# Nanobody mutations at a helical site on FluMu transposase A

A glutamate on a helix, flanked by two phenylalanines, marks the centre of this site on the Mu-like prophage FluMu transposase A of Pasteurellaceae. The target sequence may represent one domain of the protein, and the binder is a 124-residue nanobody (VHH). Structures and outcomes alike are computed: each label comes from a prediction of the interface, not from an assay.

Target: MLKLKDFYSVQELFEFHSQYLPSSIRRIKDKAERENWESRKRVGKGGGKEYALSSMPQALQDEIRNKLLF

Starting binder: QVQLQESGGGLEQAGDSLRLSCAASGLTVSEHPMGWFRQAPGKEREFVAYITKFFGLEYYTNSVKGRFTISRDNAKNTVYLQMNSLKPEDTAVYYCARLSRRTIVVPDDEDNYWGQGTQVTVSS

Folding the sequences together gives this model.
């Protein structure tokens, strides 16, 4: 059973190949920023942002929960 | 220096099972997306399966779903492809790859690193 996280980087989100996300890392970041997803600064290597799962569109949240829990 | 060494290929009959191995050196398989591609005679290399870096999600081309399973053993630094219910259409040279973070499923990405391949032949 995979563990759900509260925040995800764009590189992590890219792994889901979601139909609710653009198909490139750059465009996923643009969507997250354009839609004002809740973010925090990523601690550690490279910096960048992580985005709160609860602030993403509901369909995306449901897909991530389904792939990580089942 | 990075090396991906595939093994386990051979001649099988339709319906048989076969497990391919990809031993890596010079890279750590858990730190990259890793995958399998195949190339049949006269055809372009095509995506078969890959496993993602962070969550270990598995993705398959439609023709192998339910029959093939990709996995990795981090202790052995090895990626596997378990091939069940083999068909003559699975005949190909199978290549292990360390995939680029930019374009995971693109077979001709210049940033991919490839093994030398192992032949799988399935007779009817």
């Amino acid at each position: 059973m995979l563990k759900l996280k509260d925040f995800y980087s764009v590189q992590e989100l890219f792994e889901f190949h979601s139909q609710y996300l653009p198909s490139s890392i750059r465009r996923i970041k643009d969507k997250a920023e354009r839609e004002n997803w809740e973010s925090r600064k990523r601690v550690g290597k490279g910096g960048g942002k992580e985005y709160a799962l609860s602030s993403m569109p509901q369909a995306l949240q449901d897909e991530i929960r389904n792939k990580l829990l089942f | 220096q990075v090396q991906l060494q595939e093994s386990g290929g051979g001649l099988e009959q339709a319906g048989d099972s076969l497990r391919l191995s990809c031993a890596a050196s010079g890279l750590t398989v858990s730190e990259h997306p890793m995958g399998w591609f195949r190339q049949a005679p006269g055809k372009e290399r095509e995506f078969v399966a890959y496993i993602t870096k962070f969550f270990g999600l598995e993705y398959y081309t439609n023709s192998v779903k339910g029959r093939f399973t990709i996995s990795r053993d981090n202790a052995k630094n090895t990626v596997y492809l378990q091939m069940n219910s083999l068909k003559p259409e699975d005949t190909a040279v199978y290549y292990c790859a360390r995939l680029s973070r930019r374009t995971i499923v693109v077979p001709d990405d210049e940033d991919n690193y490839w093994g030398q391949g192992t032949q799988v032949t399935v007779s009817s």

Numbering is sequential along each chain and follows no antibody scheme. All mutations are in the binder, and each mutant is compared with the parent sequence, the best design so far.

Initially, binder CDR2 surrounds target Glu15, with hydrogen bonds from Thr52 and the backbone of Lys53, Phe54 and Phe55. Binder Leu57 lies against target Glu15 and Phe16, while binder Tyr50 and Tyr59 meet target His17. From CDR3, Ile104 reaches target Phe14.

## The CDR2 tip around target Glu15

The mutant p.Phe54Arg/p.Phe55Trp/p.Arg102Leu is classified by prediction as strongly affinity-reducing. In the parent, Phe54 covers target Gln11, Glu12 and Glu15, Phe55 extends to target Tyr8, Phe16 and Leu68, and Arg102 grazes target Phe14. The mutant has no reliable placement. Added charge and bulk may disturb the loop tip, although the three effects cannot be separated.

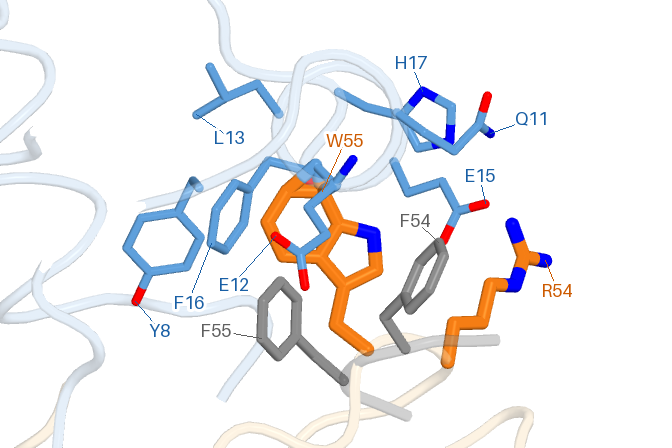
Binder p.Phe55Trp and p.Phe54Arg are shown with old side chains in gray, new ones in orange and target residues, including Tyr8, Glu12, Glu15 and Phe16, in blue. The close-ups each come from a single predicted structure, whose polar contacts are dashed; the discussion ignores those that don't recur across predictions.

With p.Phe54Leu/p.Thr103Asn, the binder is predicted to be far looser than the parent sequence. Leucine keeps position 54 hydrophobic but removes the ring lying on the target helix, while Thr103 has no stable contact to lose. No dependable complex emerges, so the cause remains unassigned.

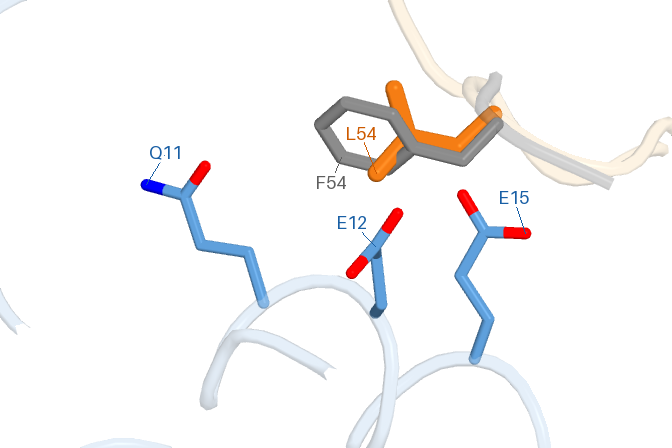
Binder p.Phe54Leu is shown beside target Gln11, Glu12 and Glu15.

As for p.Tyr50Phe/p.Phe54Leu, the modelled binder holds the target much more loosely. Alongside the change at the tip, it loses the hydroxyl through which Tyr50 hydrogen-bonds to target His17. Either change could matter, and the docking is too uncertain to distinguish them.

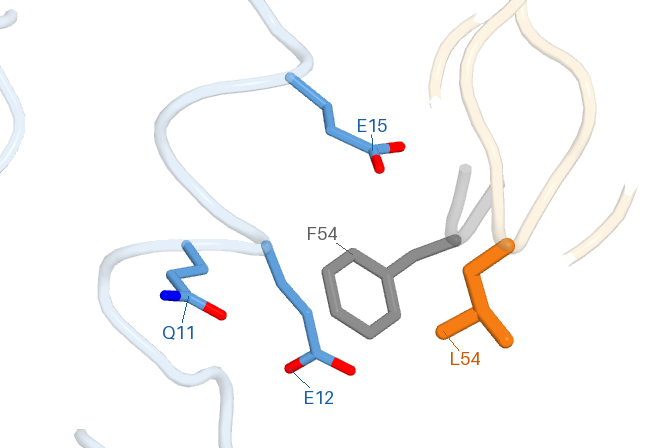
Binder p.Phe54Leu is overlaid on the parent's pose near target Gln11, Glu12 and Glu15.

## The flank at target His17 and the surrounding loops

Predicted affinity following p.Tyr59Gln/p.Ile104Val turns out far lower. The parent's Tyr59 hydrogen-bonds to the backbone of target Glu15 and Phe16 and rests against His17, while binder Ile104 touches target Phe14. Both replacements are shorter and may fall short of these partners, but no trustworthy pose is available to confirm this.

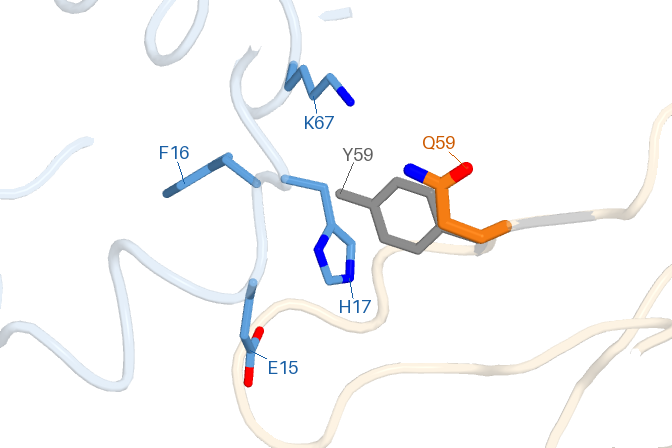
Binder p.Tyr59Gln is overlaid on the parent's pose near target Glu15, Phe16, His17 and Lys67.

The binder with p.Tyr59Glu/p.Arg102Met is expected to bind much less avidly than the parent sequence. Its position on the target is unresolved. Glutamate would replace a hydrogen-bond donor with a negative charge near target Glu15, a plausible mismatch, while methionine replaces an arginine that makes only marginal contact.

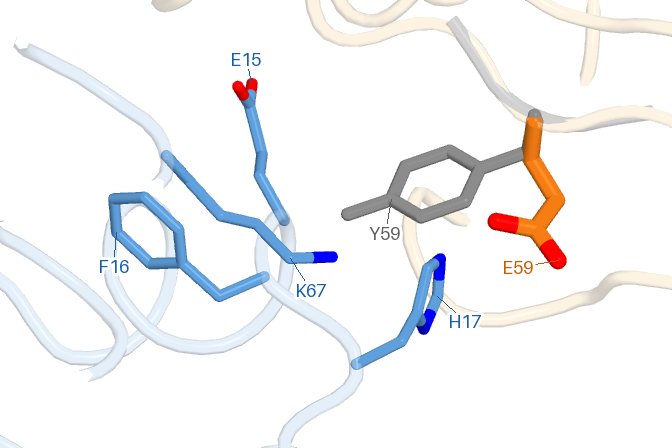
Binder p.Tyr59Glu is superimposed on the parent's pose beside target Glu15, Phe16 and His17.

When modelled, p.Pro33Ala/p.Lys53Arg/p.Pro107Ala appears to leave binding essentially unaffected. Positions 33 and 107 make no lasting contact before or after. Position 53 bonds to target Glu15 through its backbone, which arginine supplies equally well. Binder Ile104 gains contact with target His17 without evident benefit, and the starting design remains the parent.

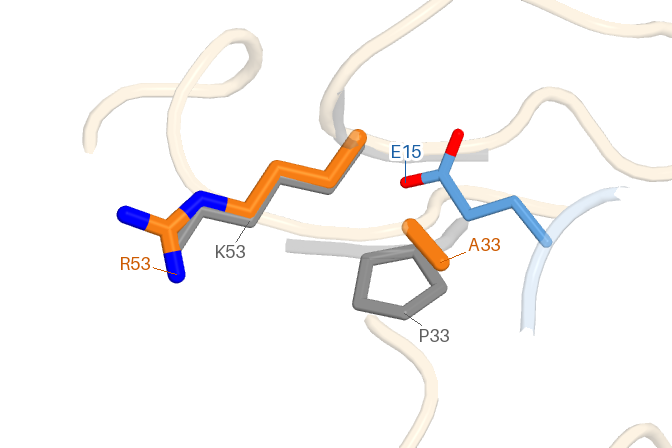
Binder p.Lys53Arg and p.Pro33Ala are shown with target Glu15.

The computed classification of p.Gly56Arg/p.Tyr59His is strongly affinity-reducing. Gly56 only brushes target Glu15, but a large side chain there may strain or crowd the turn. Histidine keeps a ring at position 59 yet probably lacks tyrosine's reach to the target backbone. The mutant cannot be placed with confidence.

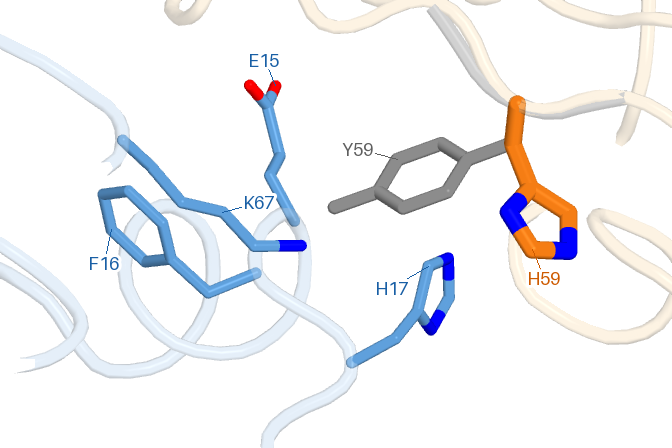
Binder p.Tyr59His is laid onto the parent's pose beside target Glu15, Phe16 and His17.

## CDR2 along target Tyr8, Glu12 and Phe16

With p.Pro33Ala/p.Phe54Leu/p.Phe55Leu, the binder is predicted to be tighter than the parent sequence. Leu54 retains the contacts of Phe54. Leu55 still sits against target Tyr8, Glu12 and Phe16 and keeps its backbone bond to Glu15, but no longer packs against Glu15 or Leu68. Binder Leu57 and Tyr59 gain contact with target Lys67, while Tyr50 keeps only its hydrogen bond to target His17.

Because p.Phe54Leu fares badly in the earlier mutants that retain Phe55, the two leucines may fit best as a pair, although a contribution from Ala33 is not excluded. All three mutations are carried forward.

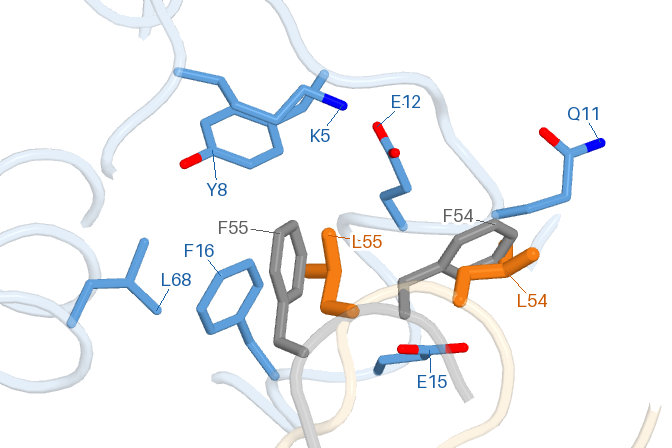
Binder p.Phe55Leu and p.Phe54Leu are shown with target Tyr8, Gln11, Glu12, Glu15, Phe16 and Leu68.

Computed affinity following p.Lys53Arg/p.Asp108Asn is about unchanged. Arg53 preserves the backbone bond to target Glu15, and neither residue at position 108 engages the target steadily. The parent sequence is retained.

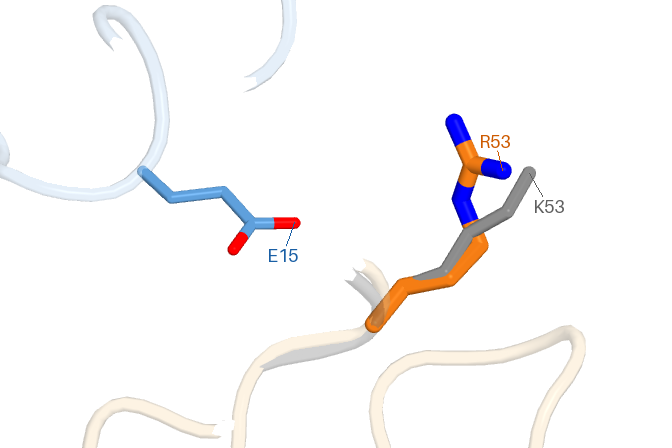
Binder p.Lys53Arg is shown next to target Glu15.

The binder with p.Thr52Lys/p.Leu55Lys is expected to bind far less avidly than the parent sequence. Lysines might seem suited to target Glu12 and Glu15, but no convincing complex forms. The short hydrogen-bonding side chain of Thr52 and the nonpolar fit of Leu55 against target Tyr8 and Phe16 probably matter more than opposite charge.

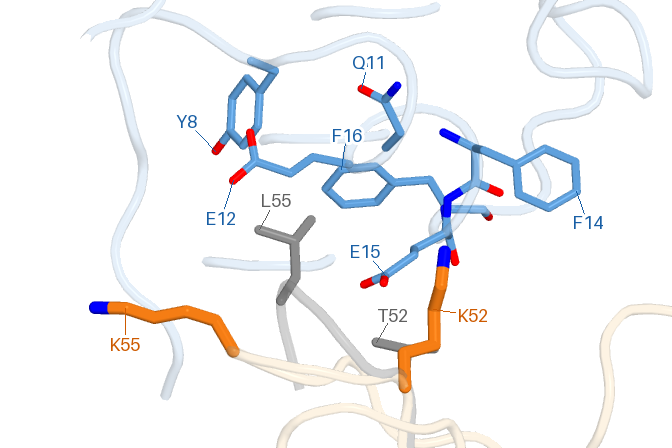
Binder p.Leu55Lys and p.Thr52Lys are overlaid on the parent's pose near target Tyr8, Glu12, Glu15 and Phe16.

Modelling p.Tyr50Arg/p.Leu55Trp/p.Tyr59Gln suggests that it severely impairs binding. Both tyrosines that meet target His17 are replaced, and a bulky indole takes the place of leucine beside target Tyr8. Two parts of the interface may suffer together, though the new contacts cannot be established.

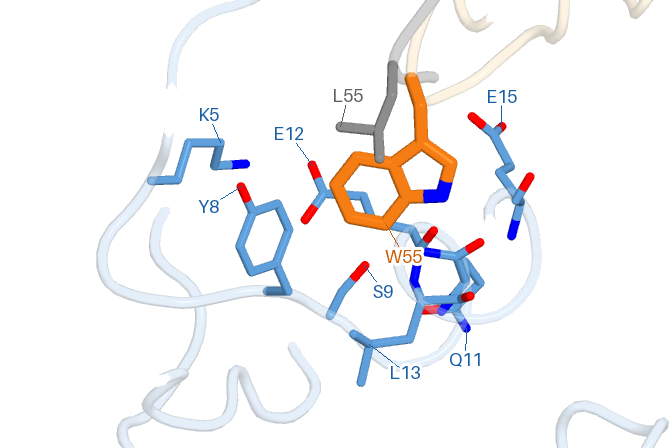
Binder p.Leu55Trp is superimposed on the parent's pose near target Tyr8, Gln11, Glu12 and Glu15.

The mutant p.Leu55Met/p.Gly56Phe/p.Glu58Tyr is predicted to be strongly affinity-reducing. In the parent, Gly56 skims target Leu2 and Glu15, and Glu58 lightly touches target Lys67. The added rings yield no settled pose. Loss of glycine's backbone freedom is one possible cause, and a more flexible side chain at position 55 is another.

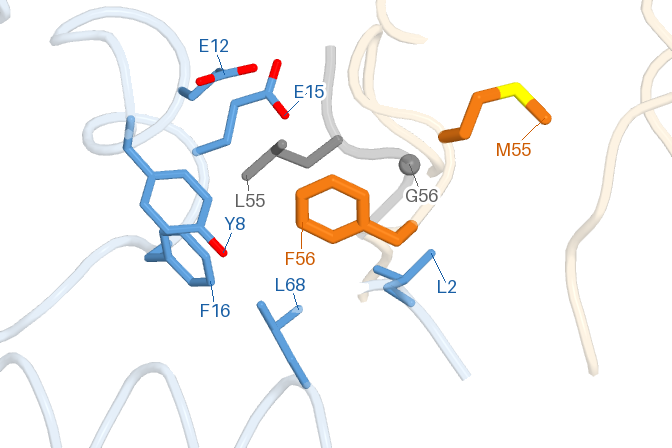
Binder p.Leu55Met and p.Gly56Phe are laid onto the parent's pose near target Leu2, Tyr8, Glu15 and Phe16.

## The edge at target Lys67 and the periphery

With p.Leu54Arg/p.Gly56Leu/p.Tyr59Phe, the binder is computed to be much looser than the parent sequence. Phenylalanine could preserve packing against target His17 and Lys67, but lacks the hydroxyl that bonds to the target backbone. The loop also loses its glycine and a leucine that lies on the helix. Without a reliable complex, these effects remain entangled.

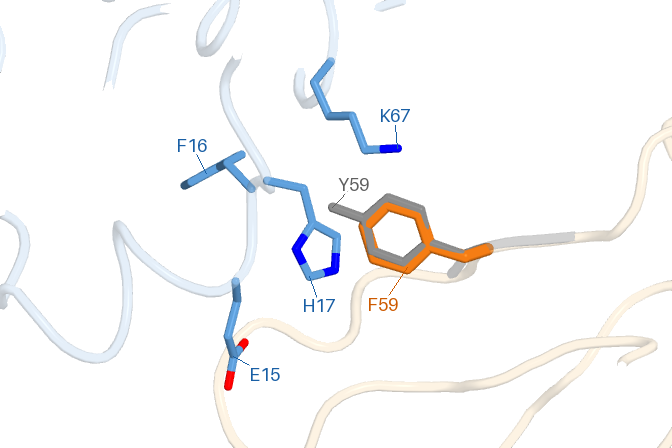
Binder p.Tyr59Phe is overlaid on the parent's pose beside target Glu15, Phe16, His17 and Lys67.

As for p.Leu57Ala/p.Thr103Gly, this binder is predicted to hold the target far more loosely. Leu57 spans target Leu2, Glu15, Phe16 and Lys67, a surface that alanine is probably too small to cover. Thr103 has no persistent contact, although glycine could make CDR3 more mobile. The binding mode is left undefined.

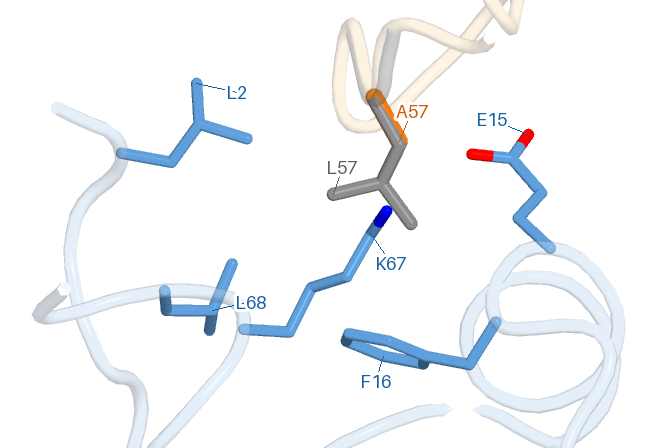
Binder p.Leu57Ala is laid onto the parent's pose among target Leu2, Glu15, Phe16 and Lys67.

Predicted affinity following p.Glu31Lys/p.Lys53Arg/p.Thr103Asn turns out essentially unchanged. Positions 31 and 103 remain without stable contacts, and Arg53 maintains the backbone bond to target Glu15. Even a charge reversal in CDR1 seems tolerated, but none of these mutations is adopted here.

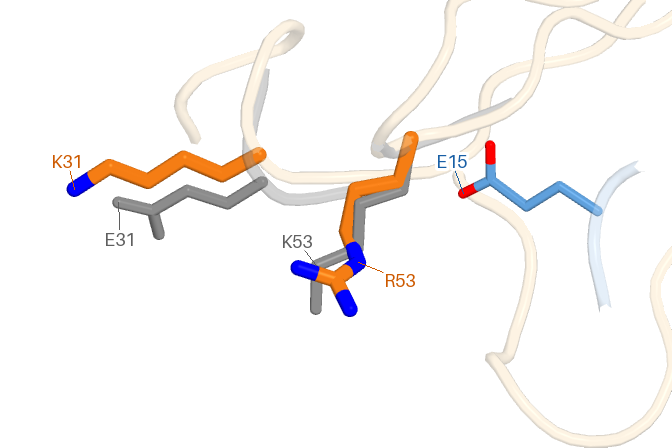
Binder p.Lys53Arg and p.Glu31Lys are shown with target Glu15.

The binder with p.Leu55Phe/p.Tyr59Phe is expected to bind much less avidly than the parent sequence. It loses the Tyr59 hydroxyl that bonds to target Glu15 and Phe16, and it recreates the Leu54/Phe55 pairing of earlier weak mutants. Either could explain why no credible pose is found.

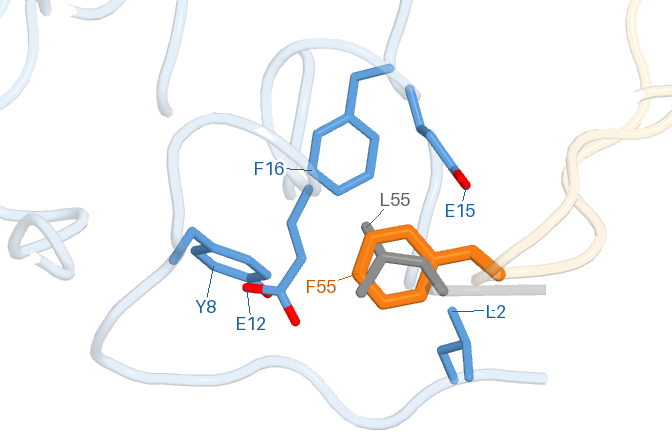
Binder p.Leu55Phe is shown with target Leu2, Tyr8, Glu12, Glu15 and Phe16.

## CDR3 and CDR2 across target Phe14 and Glu15

When modelled, p.Lys53Arg/p.Arg102Asp appears to enhance binding. Arg53 keeps the backbone bond to target Glu15. Asp102 settles against target Phe14, whereas the parent's Arg102 has no consistent contact. It also brings a negative charge close to target Glu15, normally unfavorable, so the contacts only partly explain the gain. The other mutants containing p.Lys53Arg are neutral, but neither mutation is tested alone. Both are carried forward.

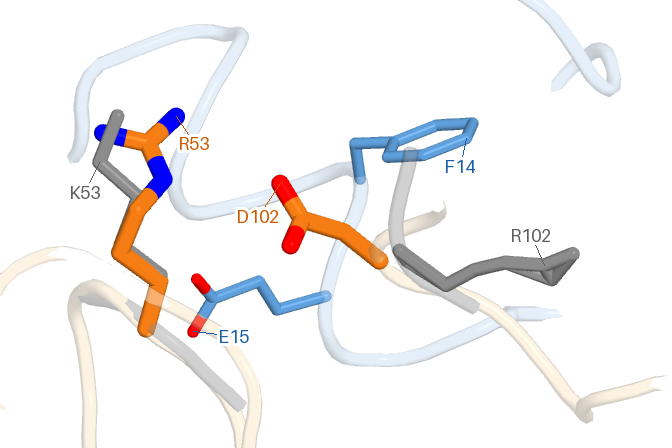
Binder p.Lys53Arg and p.Arg102Asp are shown with target Phe14 and Glu15.

The computed classification of p.Leu54Tyr/p.Leu55Met/p.Tyr59Glu is strongly affinity-reducing. Both leucines on the target helix change shape, and position 59 loses the ring and hydroxyl that engage target Glu15, Phe16, His17 and Lys67. Any attraction between the new glutamate and target Lys67 appears insufficient, as no well-defined complex results.

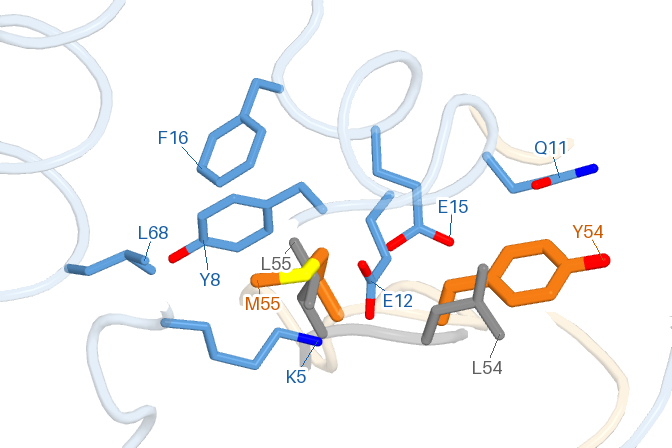
Binder p.Leu55Met and p.Leu54Tyr are shown with target Tyr8, Gln11, Glu12, Glu15 and Phe16.

## The interface as a whole

The best design combines p.Pro33Ala, p.Lys53Arg, p.Phe54Leu, p.Phe55Leu and p.Arg102Asp, and is predicted to bind far better than the start.

Final binder: QVQLQESGGGLEQAGDSLRLSCAASGLTVSEHAMGWFRQAPGKEREFVAYITRLLGLEYYTNSVKGRFTISRDNAKNTVYLQMNSLKPEDTAVYYCARLSRDTIVVPDDEDNYWGQGTQVTVSS

Its confidently modelled interface also includes a backbone hydrogen bond from binder Glu58 to target Lys67, and packing of binder Thr103 against target Phe14 and His17.

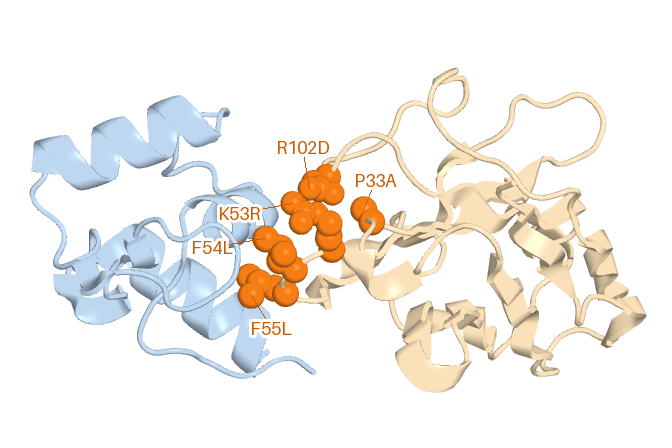
The final complex shows the target in pale blue and the binder in pale orange, with side chains that differ from the start as orange spheres.

The predictions favor a CDR2 loop that holds target Glu15 through Thr52 and the backbone of positions 53 to 55, with either lysine or arginine at 53. They favor leucines together at 54 and 55, glycine at 56, and leucine at 57 to cover target Phe16 and Lys67. Tyrosines at 50 and 59 supply hydrogen bonds around target His17. Every mutant replacing Tyr59 is predicted to bind far worse, although each carries other mutations too. In CDR3, the short side chains of Asp102 and Thr103 cover target Phe14.

With the caveat that all mutations come in combination, the predictions argue against bulky or charged residues at binder positions 52 and 54 to 56, against pairing Leu54 with Phe55, and against trimming Leu57 or either tyrosine. Despite its glutamates, this site appears to reward close nonpolar fit and well-placed hydrogen bonds more than added positive charge.